The target is the PI3K-ABD domain of phosphatidylinositol 3-kinase 1 from Dictyostelium discoideum, and the binder is an antibody Fv.

Target sequence: IKTSFNILFLMPNQSKKILQVKGSDTIENLKERIISDYLFNNNSNNNNNNCKYGADSYLILDFNDNPMERSLVLNKSDYILDKRAQGLIPKLKVIEKS

Starting design: VH: QVQLQESGPGLVKPSETLSLTCTVSGFSVSDNVLHWVRQAPGKGLEWLGVIDYKGKVTYNTPFTSRLTISVDTSKNQFSLKLSSVTAADTAVYYCARDDYSYFDHWGQGTLVTVSS VL: EIVLTQSPDFQSVTPKEKVTITCRASQSDDIIVHWYQQKPDQSPKLLIKHDNQLVSGIPSRFSGSGSGTDFTLTINSLEAEDAATYYCQQRTESPLTFGQGTKLEIK

Predicted starting complex, target first:
């Protein structure tokens, strides 16, 4: 079945995370998964910010710096589809809202 | 069982067109992303291009004027044509399946020699 | 285009030794690499995906790591069957590129 693929996320601390996703996932689904792990690991390292920085404090961008809408289904994203058509692992950025 | 097999002439004259076919089994060409890679004798791997399940092709830049990758869904095959060949095009040619992360299956490769 | 430069080009090694092969990307620390093994007259075989994930069926003596633009493949106790050429590959930027290869031979 061709509904699963990988996305490379560049996290705010410049770390790289690979997430296996489905074409039916939304940006919000991915954001919840990737940010929860990021916040947990970073709060453990930093000791003090666990409750203040939920997923809503972050944005997902494509590598053209365009925001990805929360409700966007991955199989409906022109960006994701174009990268997959080129045989690429799509890349996304996670940034903190200012 | 997934298999890929390259076929075509092993010898091509300079200035002519190199034509290869990758015949696949265990999956449909219309459902997959497929790549061509070559390797000159004693040299490294060189990516040539890719065709996706909708027939969209992306070529490596040096080959855009000479390379055509196509698919025939009725024969479960995809093909490579490289025009105006020279001795520099002598290589083992591989086809490979893309599982959306890495090349999970490769053909055994076929040597094509360009000789005048 | 991202150029991957491997080091060394060639190494003659003794069984049981630890071997480290490096791959350096010409730009950007937002890529990941895969590592392939190619034995004479054979197709490439995937060993490590996504910098450091060992492919099922590959011996645990193989491992990988990556940081920034620098990536490594390590063989912790070389076996005679590991004599081969090793390639890194990236596919997060078009065109897809491979390193030039590292050939390992047994002394």
């Amino acid at each position: 079945i061709k509904t699963s693929f990988n996305i490379l996320f560049l996290m705010p601390n410049q770390s790289k995370k690979i997430l296996q996703v489905k074409g039916s996932d939304t940006i919000e689904n991915l954001k919840e998964r990737i940010i929860s792990d990021y916040l947990f690991n970073n709060n453990s390292n930093n000791n003090n910010n666990n409750c203040k920085y939920g997923a809503d404090s972050y944005l997902i961008l494509d590598f053209n710096d365009n925001p990805m809408e929360r409700s966007l289904v991955l199989n409906k994203s022109d960006y994701i589809l174009d990268k997959r058509a080129q045989g690429l692992i799509p890349k996304l950025k996670v940034i903190e809202k200012s | 069982q997934v298999q890929l097999q390259e076929s075509g002439p092993g010898l091509v004259k300079p200035s002519e067109t190199l034509s290869l076919t990758c015949t696949v089994s265990g999956f449909s060409v219309s459902d997959n992303v497929l790549h061509w890679v070559r390797q000159a004798p004693g040299k490294g791997l060189e990516w040539l291009g890719v065709i996706d399940y909708k027939g969209k092709v992306t070529y490596n830049t040096p080959f855009t004027s000479r390379l055509t990758i196509s698919v025939d869904t009725s024969k479960n095959q995809f093909s490579l044509k490289l025009s105006s060949v020279t001795a520099a095009d002598t290589a083992v040619y591989y086809c490979a399946r893309d599982d959306y992360s890495y090349f999970d299956h490769w053909g055994q490769g076929t040597l094509v020699t360009v000789s005048s | 285009e991202i150029v991957l430069t491997q080091s060394p080009d060639f190494q003659s090694v003794t069984p049981k030794e630890k071997v480290t092969i490096t791959c350096r990307a010409s730009q950007s620390d937002d890529i990941i690499v895969h590592w392939y093994q190619q034995k004479p007259d054979q197709s490439p075989k995937l060993l490590i995906k996504h910098d450091n994930q060992l492919v099922s069926g590959i011996p645990s003596r193989f491992s990988g790591s990556g940081s920034g633009t620098d990536f490594t493949l390590t063989i912790n106790s070389l076996e005679a069957e590991d004599a081969a050429t090793y390639y890194c590959q990236q596919r997060t930027e078009s065109p897809l590129t491979f390193g030039q290869g590292t050939k390992l031979e047994i002394k």

The site combines strand residues, including Leu8, Lys16, Ile18 and Lys91, with a helix bearing Asp82 to Gln86 and the following loop, Gly87 to Ile89. Numbering is sequential along each chain; binder residues are marked heavy or light, and all others are the target's. All structures and outcomes come from computation, not experiment. Each variant derives from the parent, the best design so far.

## Variant 1

The combination of heavy K56R with light I32L and T92V is predicted to leave binding about the same. Heavy Arg56 keeps the salt bridge to Asp82 and adds packing against Ala85, while light Leu32 loses Lys16. Light Val92 meets Lys91 as threonine does. The parent stays.

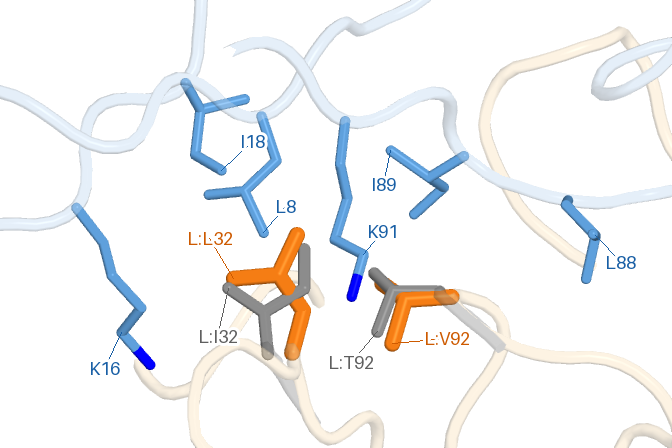
Light I32L and T92V near Leu8, Ile18 and Lys91, with old side chains gray, new ones orange and target residues blue. Here and below, any dashes link polar atoms that lie close in one sampled model; only those that persist from model to model count as bonds in the text.

## Variant 2

If the binder takes on heavy V33I with light I31L and Q53E, its predicted engagement is preserved. Heavy residue 33 remains peripheral, light residue 53 makes no lasting contact, and light residue 31 bonds to Lys16 through its backbone, which either side chain permits. Nothing is carried forward.

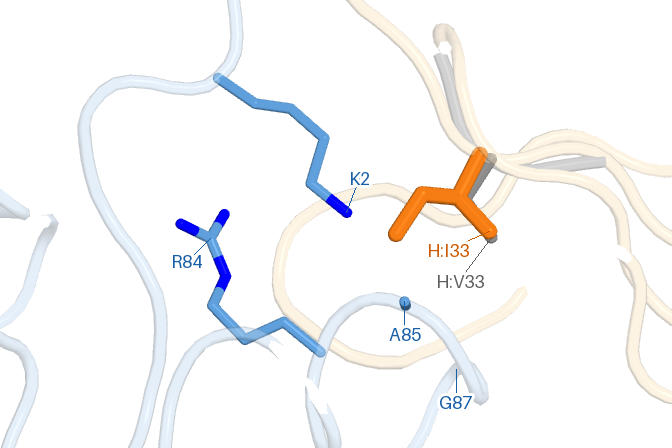
Heavy V33I near Lys2, Arg84 and Ala85.

## Variant 3

The light D29G and D30V variant is expected to bind more tightly, and becomes the parent. Light Asp30 contacts Phe63 and forms a salt bridge with Lys91. Valine exchanges that bridge for a backbone hydrogen bond and extends the packing to Leu8, Leu10 and Lys16. This patch of leucines, phenylalanine and lysine stems plausibly prefers a nonpolar partner. Light Gly29 makes no stable contact but may help the loop adjust; the two changes are not tested separately.

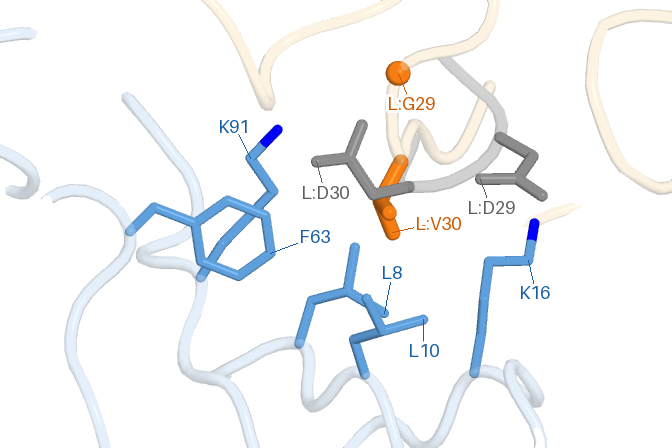
Light D30V and D29G near Leu8, Leu10, Phe63 and Lys91.

## Variant 4

Engineered into the parent, heavy K56R, T58G and D98E greatly loosen predicted binding and are dropped. Heavy Arg56 lacks the lysine's bridge to Asp82, heavy Gly58 trades packing on Gln86 for a backbone bond to Ala85, and heavy Glu98 finds no partner. Lost grip on the helix may contribute.

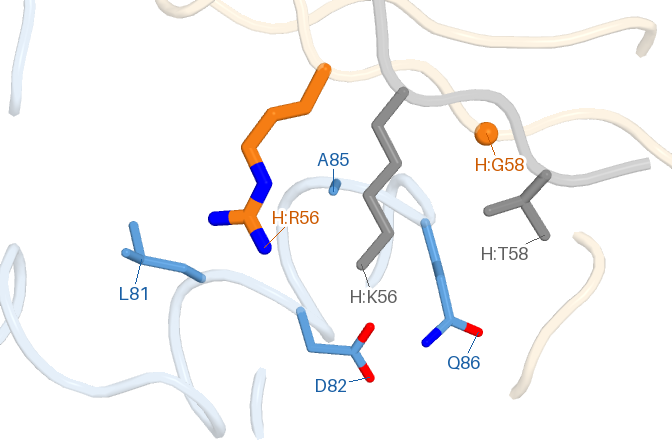
Heavy K56R and T58G near Asp82, Ala85 and Gln86.

## Variant 5

The pairing of heavy T58S with light I32L leaves the modelled interaction about as strong, so the parent stays. Heavy Ser58 still contacts Gln86 and hydrogen-bonds to the Ala85 backbone, while light Leu32 covers Leu8, Lys16 and Ile18 as isoleucine does. Both changes conserve the local chemistry.

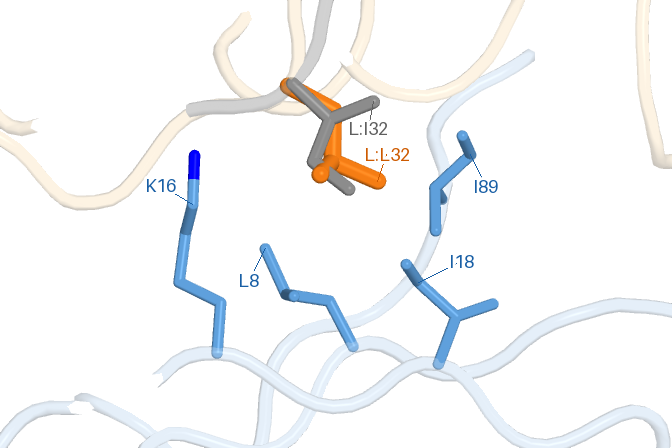
Light I32L near Leu8, Lys16 and Ile18.

## Variant 6

If the binder takes on light I32V and S94V, its predicted engagement is impaired, and neither is kept. Light Val32 retains the same partners, and light Val94 adds Gln86 to its Leu88 contact. The contacts do not explain the loss, although the shorter light Val32 may fill its space less well.

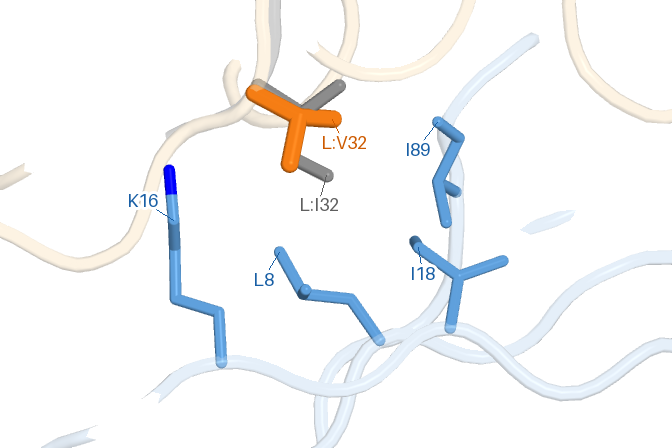
Light I32V near Leu8, Ile18 and Ile89.

## Variant 7

The light V30D, I31L, N52D and R91A variant is expected to bind less tightly and is discarded. Light Asp30 regains the Lys91 salt bridge but gives up Leu8, Leu10 and Lys16. Light Ala91 keeps its backbone bond to Ile89 while losing arginine's packing there and its bond to Gly87. Either loss could matter; contacts at the other two positions are unchanged.

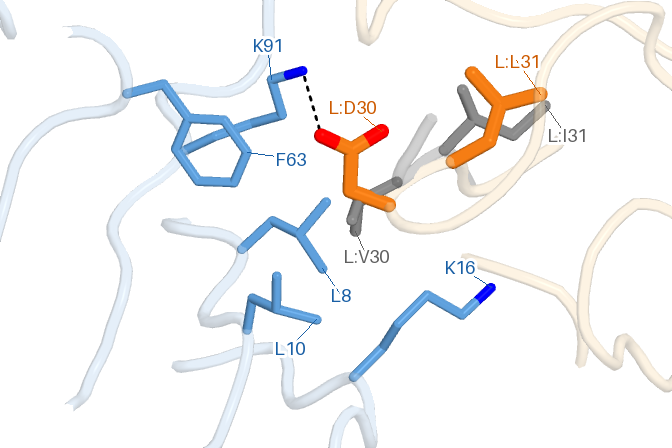
Light V30D and I31L near Leu8, Lys16 and Lys91.

## Variant 8

Introduced together, heavy T58D and light T92M loosen predicted binding and are dropped. Light Met92 reaches beyond Lys91 to Leu8 and Ile89, but light Ser94 loses Leu88. Heavy Asp58 still lies against Gln86, where a charge without a salt bridge may be costly.

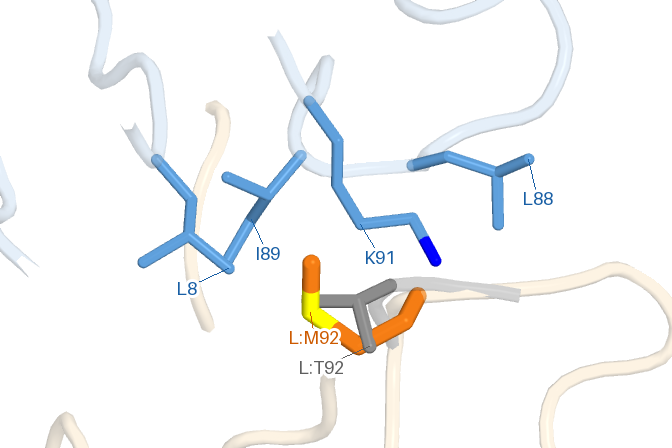
Light T92M near Leu8, Ile89 and Lys91.

## Variant 9

The effect of heavy V50I with light H50Q, T92Y and S94K is a slight predicted weakening, so the parent stays. Light Tyr92 gains Leu8 and Ile89, while light Gln50 and light Lys94 retain Ile18 and Leu88 respectively. The cost may lie along the helix, where heavy Ile50 only grazes Gln86 and heavy Lys56 loses its bridge to Asp82.

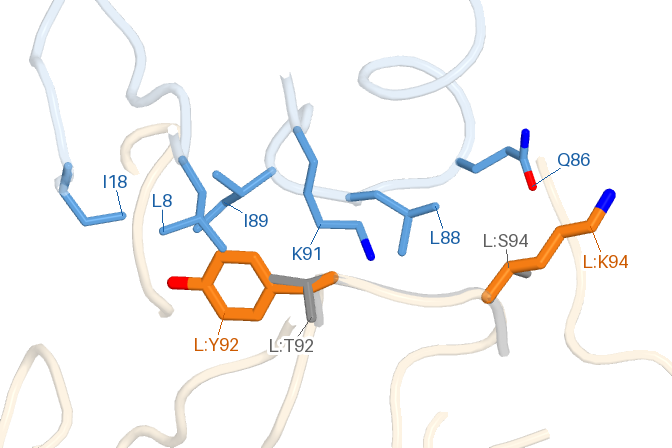
Light T92Y and S94K near Leu8, Leu88 and Lys91.

## Variant 10

If the binder takes on heavy V33T, D52Y and K56R with light I31L, its predicted engagement is enhanced, and all four enter the parent. Heavy Tyr52 keeps aspartate's contact with Ala85 and adds packing and a hydrogen bond to Arg84, a natural partner for a phenolic ring. The other three positions show no contact changes, but heavy Thr58 now bonds to the Ala85 backbone and light Leu96 reaches Gly87. Broader coverage of the helix end may explain the gain, which no single change can claim.

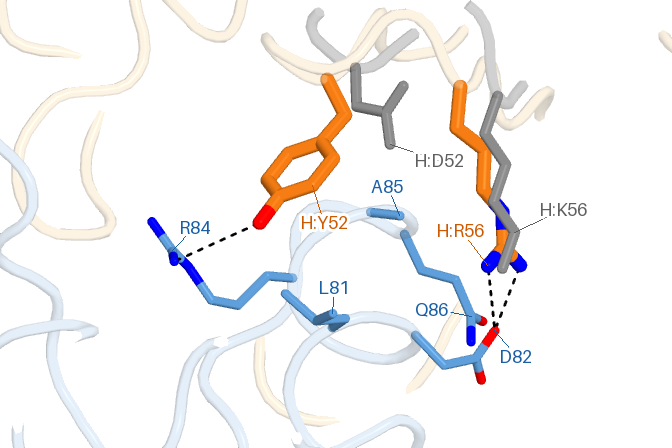
Heavy K56R and D52Y near Asp82, Arg84 and Ala85.

## Variant 11

The variant with heavy Y52S and Y100G and light Q53T is expected to bind about as well as the parent, which stays. Heavy Ser52 scarcely reaches the helix. Heavy Gly100 sheds packing on Lys2, Ser4 and Gln20 but still bonds to Asn6 through its backbone, and light residue 53 remains uninvolved. Neither tyrosine appears essential.

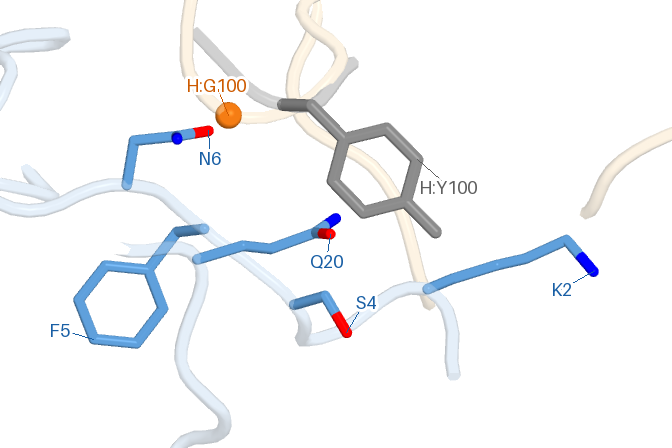
Heavy Y100G near Lys2, Ser4, Asn6 and Gln20.

## Variant 12

Built into the parent, heavy V50T and Y53Q with light V30D and L96T sharply loosen predicted binding and are rejected. The complex cannot be modelled reliably, so its contacts are unknown. In the parent, heavy Val50 meets Gln86, light Leu96 meets Gly87 and light Val30 covers the Leu8 patch; making all three polar may remove too much hydrophobic surface.

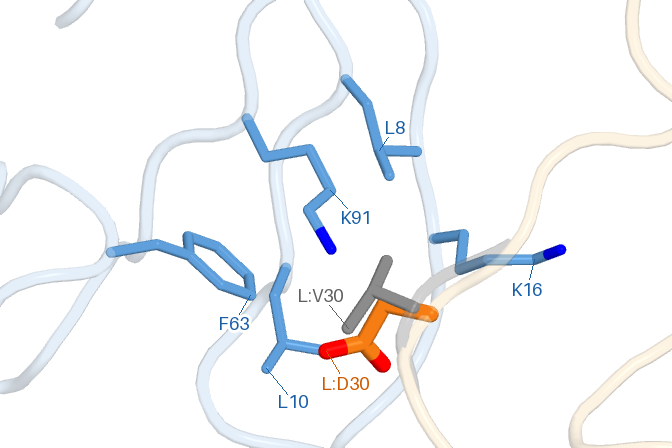
Light V30D with Leu8, Leu10, Phe63 and Lys91.

## Variant 13

The pairing of heavy Y53D and Y100H leaves predicted affinity essentially alone and is not kept. Heavy residue 53 goes from marginal contact to none that persists. Heavy His100 retains Lys2 and Ser4, exchanges Gln20 for Phe5 and bonds to the Ser4 backbone, again suggesting a tolerant position.

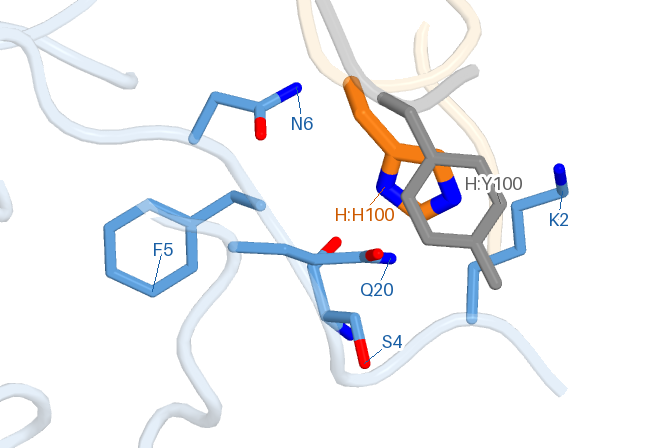
Heavy Y100H near Lys2, Ser4 and Phe5.

## Variant 14

If the binder takes on heavy Y100G with light I32L and S94G, its modelled engagement is preserved, and the parent stays. Heavy Gly100 again holds Asn6 by the backbone, light Leu32 adds Lys16, and light Gly94 largely releases Gln86 and Leu88. The deleted side chains seem dispensable here.

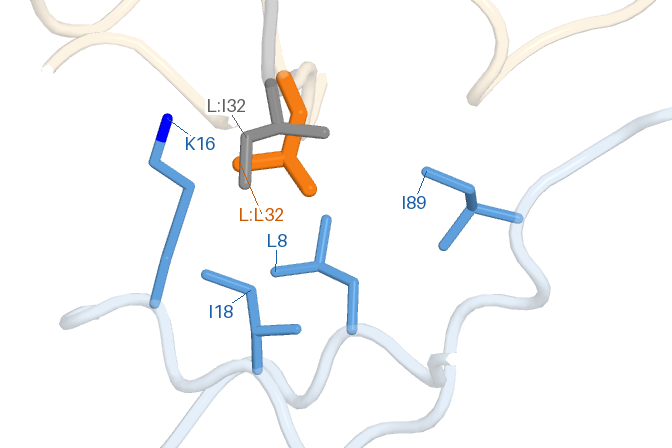
Light I32L near Leu8, Lys16 and Ile18.

## Variant 15

The variant with heavy Y52E and light V30F, I32L and T92W is expected to bind far less tightly and is discarded. Light Phe30 leaves Leu8, Phe63 and Lys91 for Gln14 and Ser15, while light Trp92 occupies the vacated surface. Light Leu32 loses Leu8, and heavy Glu52 loses Arg84. The backbone bond from light Arg91 to Ile89 and the bridge from light Glu93 to Lys91 also vanish, suggesting that two bulky rings displace the light loops.

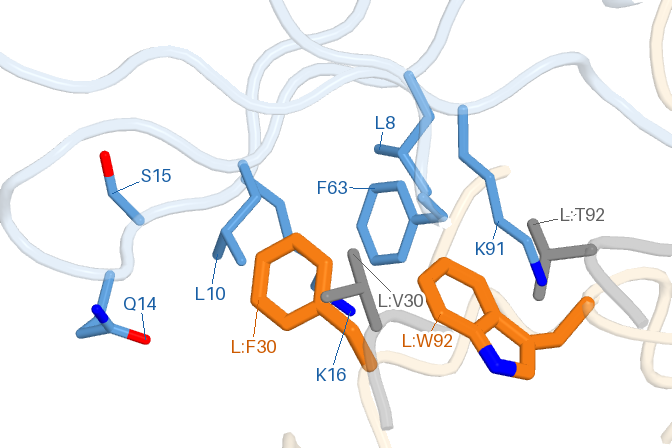
Light V30F and T92W near Leu8, Gln14, Phe63 and Lys91.

## Variant 16

Engineered into the parent, heavy Y52D with light R91V and S94G slightly tightens predicted binding, and all three are kept. Heavy Asp52 releases Arg84, but heavy Tyr53 takes over both the packing and the hydrogen bond. Light Val91 loses the bond to Gly87 yet retains the backbone bond to Ile89, and light Gly94 makes little contact. Heavy Arg56 trades Asp82 for the Leu81 backbone. The source of the small net gain is unclear.

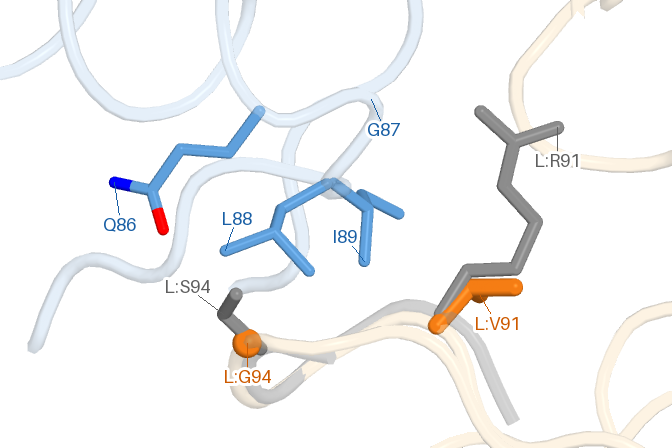
Light R91V and S94G near Gln86, Gly87, Leu88 and Ile89.

## The resulting design

Variant 16 is the best overall and is predicted to bind far better than the start. It carries heavy V33T and K56R, and light D29G, D30V, I31L, R91V and S94G.

Final design: VH: QVQLQESGPGLVKPSETLSLTCTVSGFSVSDNTLHWVRQAPGKGLEWLGVIDYKGRVTYNTPFTSRLTISVDTSKNQFSLKLSSVTAADTAVYYCARDDYSYFDHWGQGTLVTVSS VL: EIVLTQSPDFQSVTPKEKVTITCRASQSGVLIVHWYQQKPDQSPKLLIKHDNQLVSGIPSRFSGSGSGTDFTLTINSLEAEDAATYYCQQVTEGPLTFGQGTKLEIK

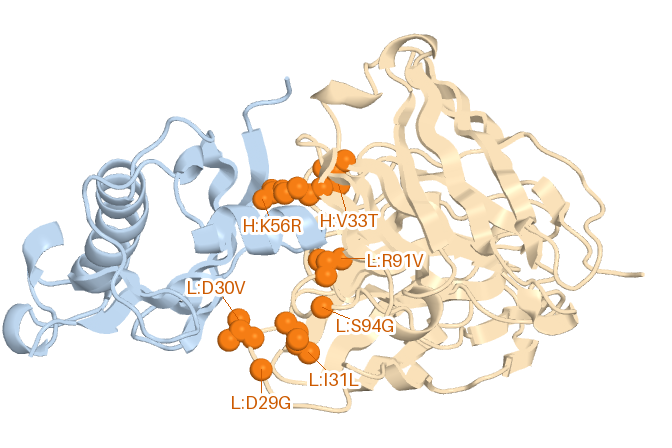
The final complex, with the target pale blue, the binder pale orange and side chains that differ from the start as orange spheres.

On the strands, the predictions favor compact hydrophobic side chains: valine at light 30, introduced alongside light Gly29, against Leu8, Leu10 and Phe63, and isoleucine or leucine at light 32 against Ile18. Light Asp51 and light Glu93 flank this patch, pairing with Lys16 and Lys91. Light 31 and light 91 supply backbone bonds that survive several side-chain changes.

At the helix, the favored designs place a tyrosine from heavy 52 or 53 against Arg84, a long basic residue at heavy 56, and heavy Val50 and a small hydroxyl residue at heavy 58 against Gln86. Heavy 100 and light 94 tolerate even glycine.

Although each is seen only in combination, the predictions argue against aspartate or phenylalanine at light 30, valine at light 32, bulky residues at light 92, glycine or aspartate at heavy 58, and making several nonpolar contact residues polar at once.